Reading a binder interface on a universal stress protein, one swap at a time

The surface this binder covers has three parts: a strand near the end of the target's chain, a helix near its beginning, and the greasy first residues of the chain itself. The target is a universal stress protein from Bacillota, and the sequence shown may be one domain of it. Every structure and binding outcome here is computed, not measured, so whether any of these designs really binds is unknown.

Target sequence: MFNKVLVCTDGSETAIGAAEYAVELKKIFPAVDVVVVSVASTTLEACDICVGAFEIPIDHSDRMNAELKHYSRLKLERAVSVFEAAGQKVTSVLLQGDPGTEIAKYAEQESIDHIIIGSRGMGALGRMFLGSVAQKILSLVKCTVTVIKVR
Starting binder, a 93-residue minibinder: GPKKEFYVEMIIRLRNGSIVTIEEDPDIYEGGGVKVYASASGEDPEDEEQADEDAEAVLRYLIEQLRESPHPLAREMAEAYEEALEEVRRRRR

Here is the predicted structure of the unmutated complex.
């Protein structure tokens, strides 16, 4: 379970916590291979500016996807910097699509044996919640999953 | 390490369908605790004895892996996992 580890990031504090946990894991098991992944969403909900009254220019849709991809790359770079600050080299990958599905697909294709993800902390009512992406990953994968939570 | 307001939940799926969950307190490197619980899933009987055996097996495996590391943090983690193992064994008595 400590051979090839996938760290998933959306730039949130718990996602940075996932990277920090993986840094410590790699100190303990130096031979572990760490991959950091971010997923650029392609959902049409992110395209509210494309306002349905206008029929798209294809250019406008492509520009929106490019901006979402750029944003996801910045989040990926933030997580990678956690490893760099610790003197660790990691592989980084940017995927595109539905986060839970693409992460689960990548994990199977690359024989990932351990996924590390952040989750949303408890709400004002004191309950622990897994974010929708974390829940989907847990339902799709069979490997070990580590969740970083806020109390 | 992770900030004190974070904690870690490791979810380990075994081939027999059991799920072993390990909760690590962020203070594990400063003597904090580890809690372990397991549940059967799939077609196995819902049997606390099997779940405790699986939790014990997972903990022994992790302790063995940690003991092979020369890193000081591995020793502290192994000690915390050993305490969790004793608690699992105590529940079985």
């Amino acid at each position: 379970m400590f051979n090839k580890v996938l760290v998933c990031t959306d730039g949130s504090e718990t996602a940075i916590g996932a990277a920090e946990y993986a840094v410590e894991l790699k100190k303990i098991f130096p031979a572990v291979d760490v991959v950091v992944v971010s997923v650029a969403s392609t959902t049409l909900e992110a395209c509210d500016i494309c306002v349905g009254a206008f029929e798209i220019p294809i250019d406008h849709s492509d520009r929106m996807n490019a901006e979402l991809k750029h944003y996801s790359r910045l989040k990926l770079e933030r997580a990678v910097s956690v490893f760099e600050a610790a003197g660790q080299k990691v592989t980084s990958v940017l995927l595109q699509g539905d986060p839970g599905t693409e992460i689960a697909k990548y994990a199977e294709q690359e024989s990932i044996d351990h996924i590390i993800i952040g989750s949303r902390g408890m709400g004002a009512l004191g309950r622990m919640f897994l974010g929708s992406v974390a829940q989907k990953i847990l339902s799709l994968v069979k490997c070990t999953v580590t969740v970083i939570k806020v109390r | 390490g992770p900030k004190k307001e974070f904690y870690v939940e490791m979810i380990i799926r075994l081939r027999n369908g059991s799920i072993v969950t390990i909760e690590e307190d962020p203070d594990i490197y400063e003597g904090g605790g580890v809690k372990v619980y397991a549940s059967a899933s799939g077609e196995d009987p819902e049997d606390e004895e099997q779940a405790d055996e699986d939790a014990e097996a997972v903990l022994r495996y992790l302790i063995e892996q940690l003991r092979e590391s020369p890193h000081p943090l591995a020793r502290e983690m192994a000690e915390a996992y050993e305490e969790a193992l004793e608690e699992v064994r105590r529940r079985r008595r």

In the starting model, the binder's first strand (E5 to R13) runs along the target's last strand, joined to it by backbone H-bonds. The binder's F6 and V8 also reach the target's helix around G17 and Y21. Its first helix sets Y61, L62, Q65 and L66 against the target's M1, F2 and F29. Each variant below is compared with the parent sequence, meaning the best design so far.

Q: The first variant carries two swaps, D25I and L62Q. In the parent, D25 only grazes the target's R151, while L62 sits on the target's M1 and F2. Does the D25I, L62Q variant show enhanced affinity over the parent sequence?
A: No, predicted affinity is far lower, and the parent stays. The model no longer places the binder reliably, so there are no new contacts to read. A polar glutamine may suit the greasy M1 and F2 poorly, but the two swaps are not separated.

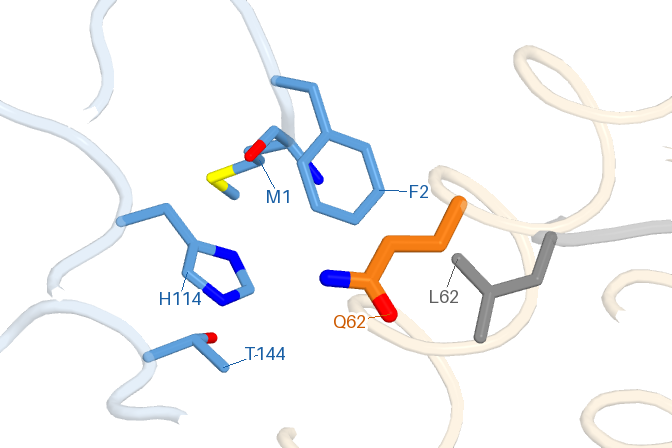
L62Q in close-up, with the old side chain gray, the new one orange, and the target's M1, F2, H114 and T144 blue. Only one of the repeated predictions is pictured each time, with dashes for its possible hydrogen bonds; the description keeps to bonds found in a majority of the models.

Q: E5 pairs with the target's R151 through a backbone H-bond. Is the E5Q variant predicted to bind the target more strongly?
A: No, it appears comparable, and the parent stays. Q5 rests against R151 without the backbone H-bond, and the binder's E24 loses its H-bond to the target's Y21. Glutamine is close to glutamate in size, which may be why little changes.

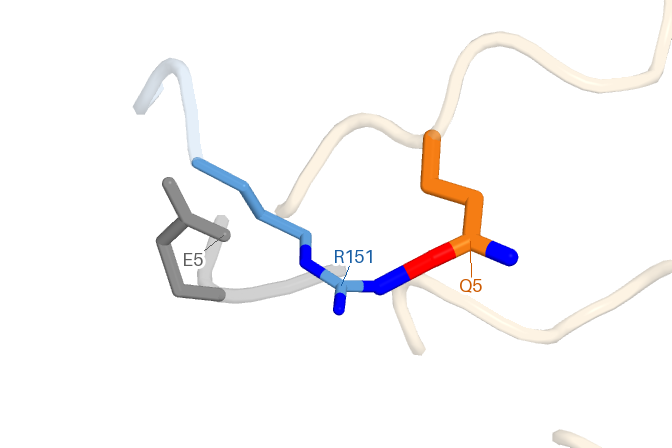
E5Q in close-up, the old binder laid onto the new pose, with the target's R151.

Q: I11 lies against the target's L138 and shares a backbone H-bond with V145. What happens to affinity for the target when I11P is introduced into the binder?
A: Predicted affinity falls steeply, and the parent stays. The binder again has no dependable placement. Proline is a poor fit for a hydrogen-bonded strand, which probably explains the loss.

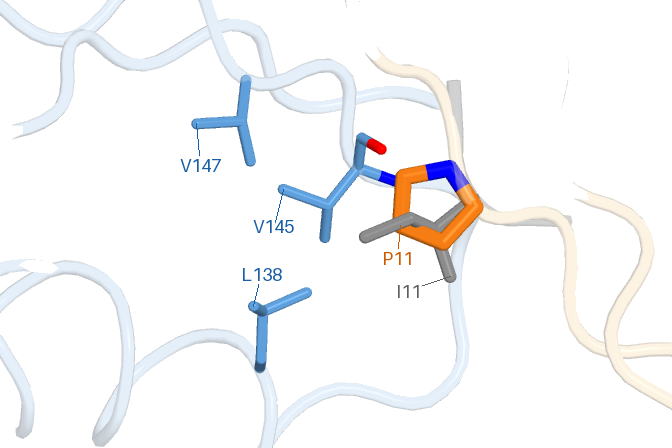
I11P in close-up, with the target's L138, V145 and V147.

Q: Two swaps come together here, P26I and A57E. P26 touches the target's R151, and A57 has no lasting contact with the target. Does the P26I, A57E variant show enhanced affinity over the parent sequence?
A: Yes, predicted affinity is enhanced, and both swaps are carried forward. I26 just grazes the target's Y21, and E57 still touches nothing steadily. The binder's F6 shifts away from E13 and T14 toward E20, Y21 and E24 on the target's helix, while E5 loses its backbone H-bond. The shift of F6 may contribute, but the gain cannot be assigned to either swap.

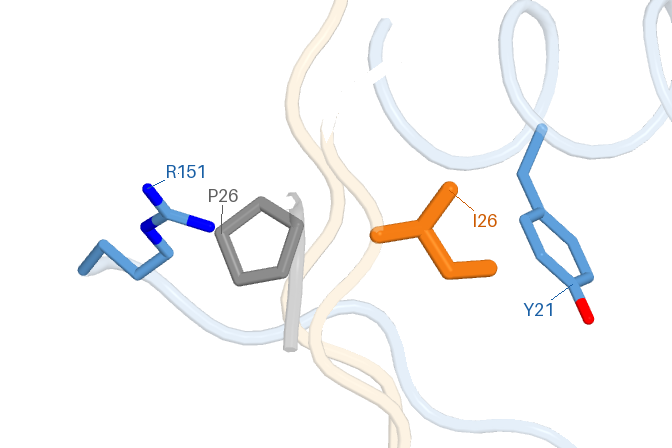
P26I in close-up, with the target's Y21 and R151.

Q: R13's side chain H-bonds to the backbone of the target's L138 and lies against L138 and K142. Is the R13Y variant predicted to bind the target more strongly?
A: No, it appears comparable, and the parent stays. Y13 keeps the H-bond to L138 and touches K142 and C143. Tyrosine is also large and able to H-bond, so it can plausibly stand in for arginine.

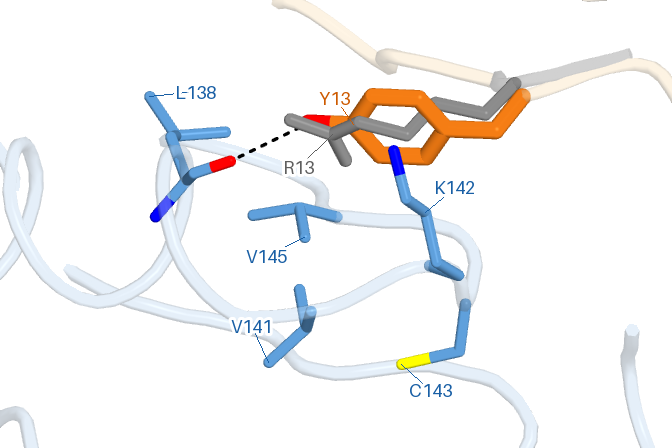
R13Y in close-up, with the target's L138, V141, K142, C143 and V145.

Q: The next variant pairs E5P with Q65G. E5 now has no steady contact with the target, and Q65 covers the target's F29. What happens to affinity for the target when both are introduced into the binder?
A: Predicted affinity falls steeply, and the parent stays. P5 brushes R151, G65 hardly reaches F29, and the binder's A74 lets go of the target's I28. Glycine has no side chain to cover F29, a likely part of the loss, though the share of each swap is unknown.

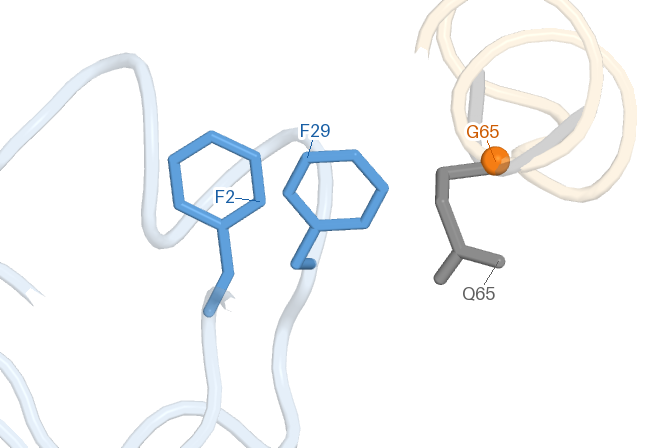
Q65G in close-up, with the target's F2 and F29.

Q: F6 lies against E20, Y21 and E24 on the target's helix. Does the F6L variant show enhanced affinity over the parent sequence?
A: No, predicted affinity is comparable, and the parent stays. L6 turns to V150. The binder's K4 gains a salt bridge with E20 and its I26 settles on Y21, while E9, E24 and I28 each lose a contact. These gains may offset the losses.

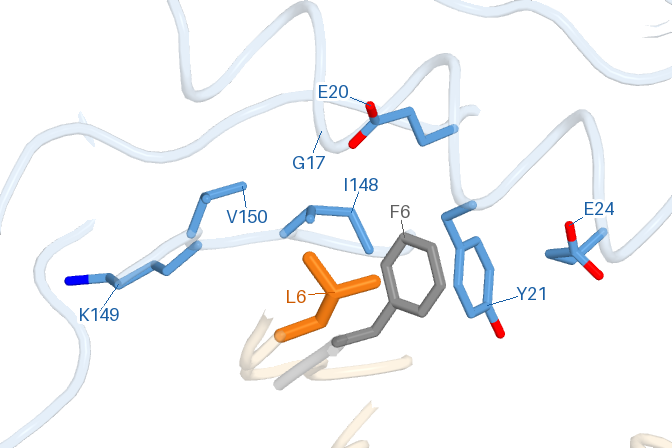
F6L in close-up, with the target's G17, E20, Y21, E24, I148, K149 and V150.

Q: I11 still touches L138 and keeps its backbone H-bond with V145. Is the I11F variant predicted to bind the target more strongly?
A: No, it appears comparable, and the parent stays. F11 holds both contacts and adds V147, while the binder's E9 loses its salt bridge with the target's K149. A larger greasy side chain seems to be accommodated here, without a net gain.

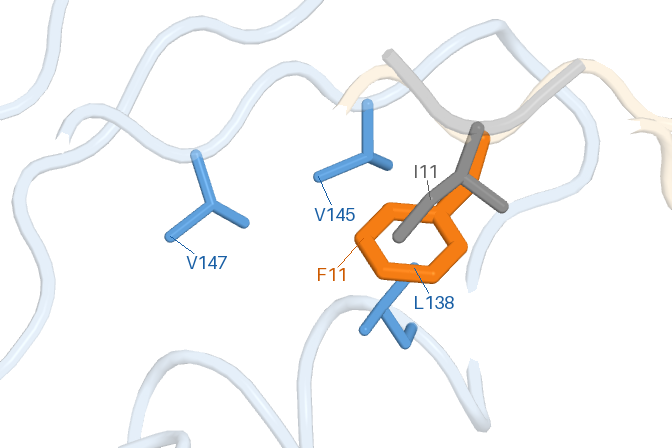
I11F in close-up, with the target's L138, V145 and V147.

Q: R13 has the same contacts as before, an H-bond to the backbone of L138 and packing on L138 and K142. What happens to affinity for the target when R13W is introduced into the binder?
A: Predicted affinity holds steady, and the parent stays. W13 rests on K142 and C143 and H-bonds to the backbone of C143. As a large side chain that can still H-bond, tryptophan probably replaces much of what arginine offers.

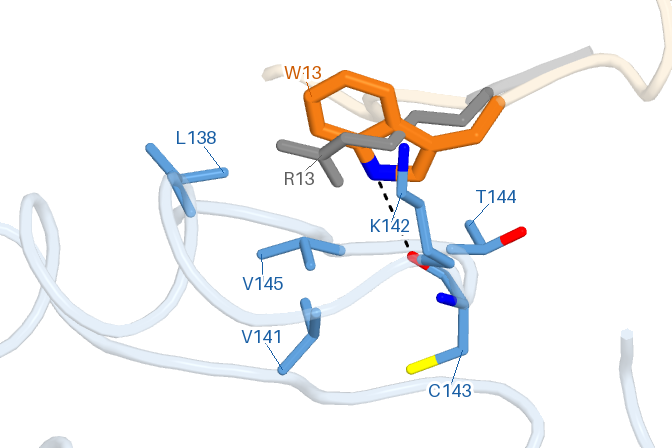
R13W in close-up, with the target's L138, V141, K142, C143, T144 and V145.

Q: This variant combines E5P and E9L. E5 has no steady contact, while E9 has a salt bridge with K149 and a backbone H-bond with V147. Does the E5P, E9L variant show enhanced affinity over the parent sequence?
A: No, predicted affinity is comparable, and the parent stays. L9 gives up the salt bridge, keeps the backbone H-bond and settles on the target's M128. Greasy contact may make up for the lost charge pairing, though E5P clouds the reading.

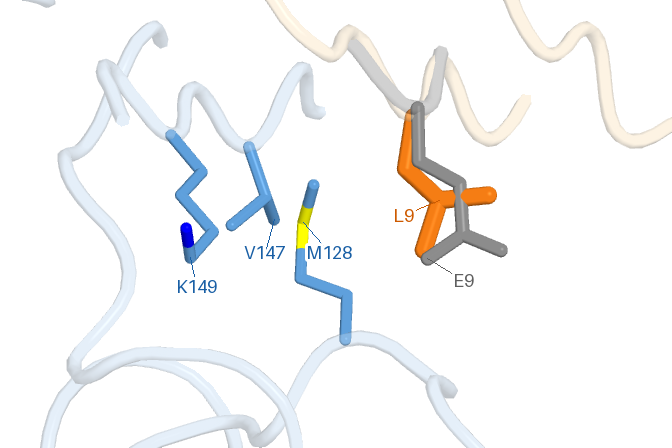
E9L in close-up, with the target's M128, V147 and K149.

Q: E5 has no steady contact with the target. Is the E5A variant predicted to bind the target more strongly?
A: No, it appears comparable, and the parent stays. A5 merely brushes R151. With so little contact before or after, there is probably not much to gain or lose.

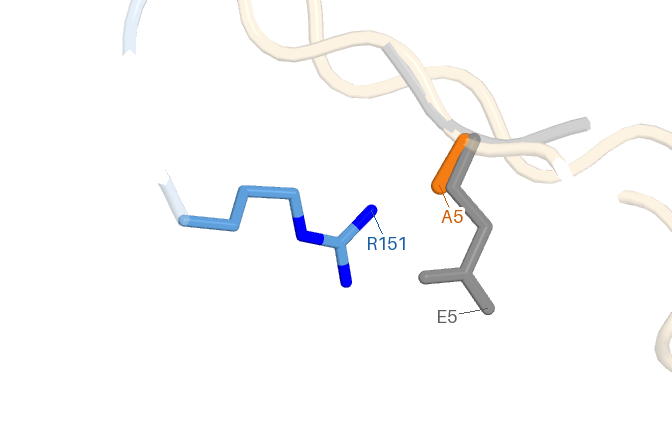
E5A in close-up, with the target's R151.

Q: V8 touches the target's Y21 and T146. What happens to affinity for the target when V8M is introduced into the binder?
A: Predicted affinity holds steady, and the parent stays. M8 keeps both contacts and adds I148. K4 gains a salt bridge with E20, while E24 loses its H-bond to Y21. Both side chains are greasy, so the exchange is probably a mild one.

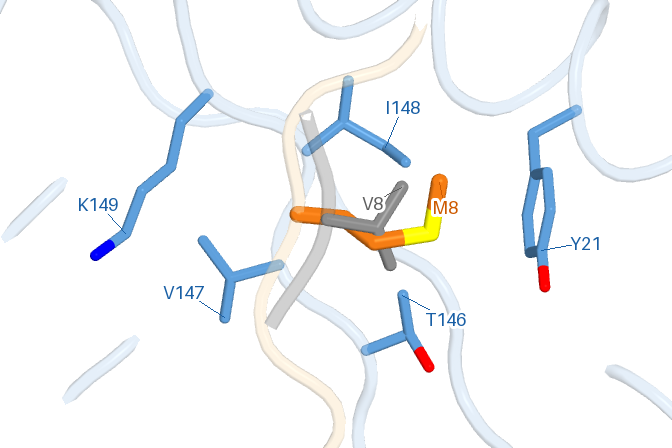
V8M in close-up, with the target's Y21, T146, V147, I148 and K149.

Q: L66 sits on the target's F29. Does the L66V variant show enhanced affinity over the parent sequence?
A: No, predicted affinity is comparable, and the parent stays. The shorter V66 only skims F29, but the neighboring Q65 picks up F2. That new contact may compensate.

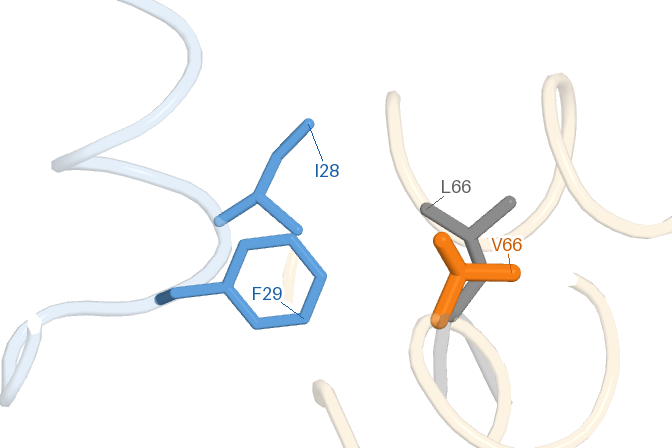
L66V in close-up, with the target's I28 and F29.

Q: Y7 shares a backbone H-bond with K149 and lies against K149 and R151. Is the Y7E variant predicted to bind the target more strongly?
A: Yes, it appears to bind more strongly, and Y7E is carried forward with P26I and A57E. E7 keeps the backbone H-bond and its contact with K149 but leaves R151, and D25 loses a salt bridge with R151. A negative charge beside the positive K149 is a plausible reason, although the contacts alone show no gain.

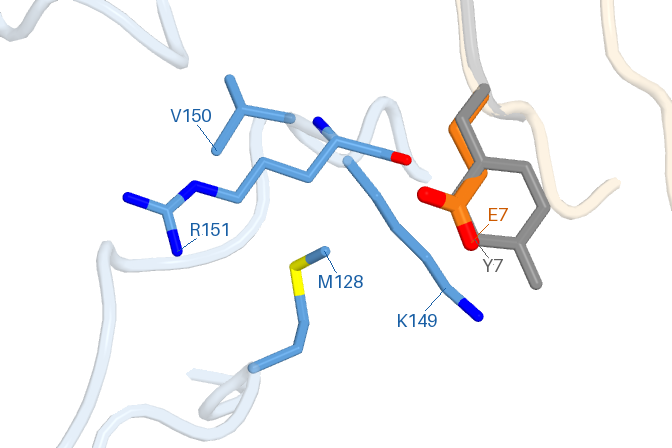
Y7E in close-up, with the target's M128, K149, V150 and R151.

Q: Now E5P is paired with I11V. E5 has no steady contact, and I11 holds L138 and its backbone H-bond with V145. What happens to affinity for the target when both are introduced into the binder?
A: Predicted affinity falls steeply, and the parent stays. V11 keeps both of isoleucine's contacts and P5 touches nothing steadily, while F6 and L73 lose E24. These changes do not explain so large a drop, and the swaps are not separated.

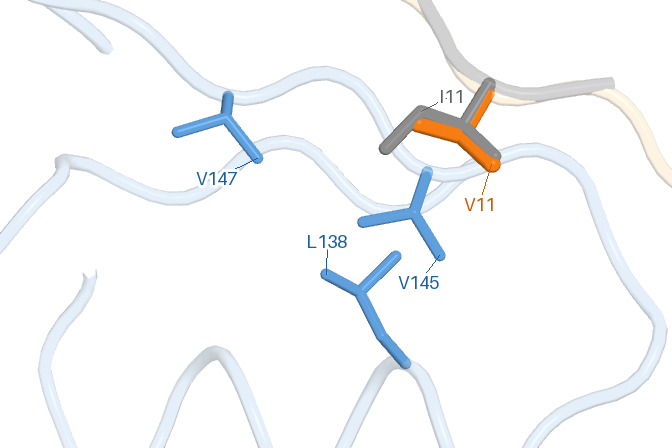
I11V in close-up, with the target's L138, V145 and V147.

Q: F6L and D25E arrive together. F6 lies against E20, Y21 and E24, and D25 has no steady contact. Does the F6L, D25E variant show enhanced affinity over the parent sequence?
A: No, predicted affinity is diminished, and the parent stays. E25 forms a salt bridge with R151, but L6 only skims G17, K149 and V150, and Y61 loses its H-bond to the backbone of M1. The smaller leucine may cover the helix less well, though this pair alone cannot settle it.

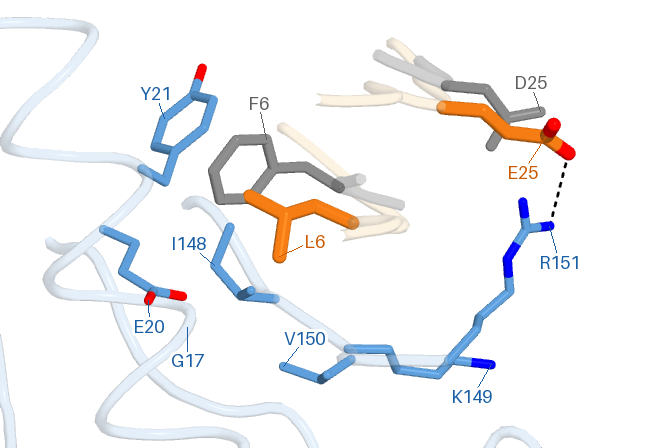
F6L and D25E in close-up, with the target's G17, E20, Y21, I148, K149, V150 and R151.

Q: Here F6L stands alone, with F6 again on E20, Y21 and E24. Is the F6L variant predicted to bind the target more strongly?
A: No, it appears to bind more weakly, and the parent stays. L6 skims K149 and V150, and Y61 again loses its H-bond to M1. So F6L is enough to lower the prediction without D25E. The same swap was neutral before Y7E, and this time K4 gains no salt bridge, which may be part of the difference.

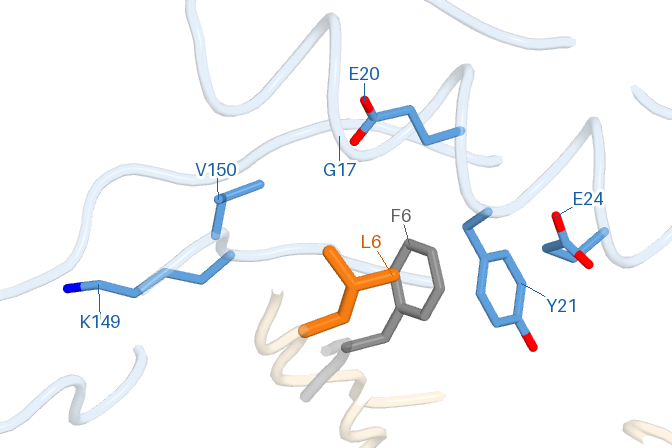
F6L in close-up, with the target's G17, E20, Y21, E24, K149 and V150.

Q: The last variant joins I11A and Y61K. I11 holds L138 and the backbone H-bond with V145, while Y61 touches M1 and H-bonds to its backbone. What happens to affinity for the target when both are introduced into the binder?
A: Predicted affinity falls, and the parent stays. A11 keeps the backbone H-bond but loses L138, and K61 has no steady contact. Losing greasy surface at both places is a likely cause, in unknown proportions.

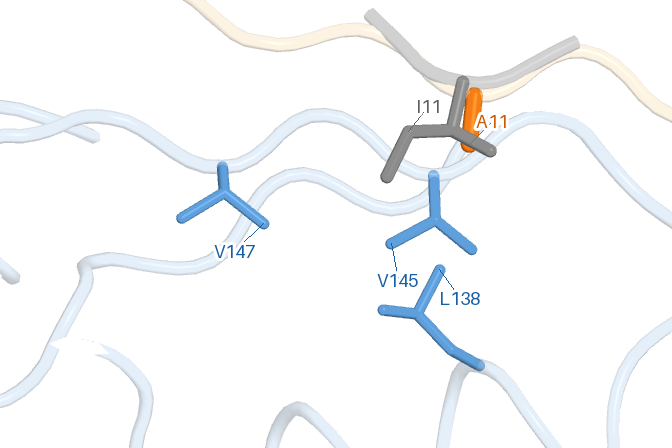
I11A in close-up, with the target's L138, V145 and V147.

The best design overall is therefore the starting binder with P26I, A57E and Y7E, and its predicted binding is far stronger than the start's.

Final binder: GPKKEFEVEMIIRLRNGSIVTIEEDIDIYEGGGVKVYASASGEDPEDEEQADEDAEEVLRYLIEQLRESPHPLAREMAEAYEEALEEVRRRRR

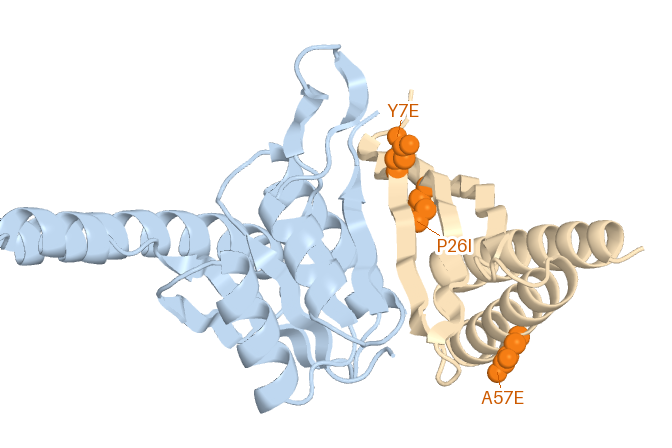
The whole final complex, target pale blue and binder pale orange, with the side chains that differ from the start as orange spheres.

What does this target want from a binder? The predictions favor a strand paired with the target's last strand, and each position on it has its own needs. Position 11 favors a large greasy side chain: isoleucine and phenylalanine are comparable, while proline is strongly disfavored. Valine and alanine also coincide with losses there, but only alongside other swaps. Position 6 favors phenylalanine against the target's helix, most clearly once E7 is present. Position 7 favors glutamate over tyrosine beside K149. Position 8 accepts valine or methionine, and position 13 accepts arginine, tyrosine or tryptophan.

Position 5 tolerates glutamine or alanine. Proline there is uncertain, since it is neutral in one pair and part of two steep losses. At position 9, the salt bridge with K149 seems dispensable, given that leucine, tested with E5P, is neutral.

On the binder's helix, the predictions favor keeping Y61, L62 and Q65 over M1, F2 and F29, though each was changed only in a losing pair. Position 66 accepts leucine or valine. P26I and A57E are best kept together, because neither was tested alone. Above all, the predictions advise against proline in the middle of the pairing strand, and they urge caution about trading away side chains that cover the target's greasy first residues and F29.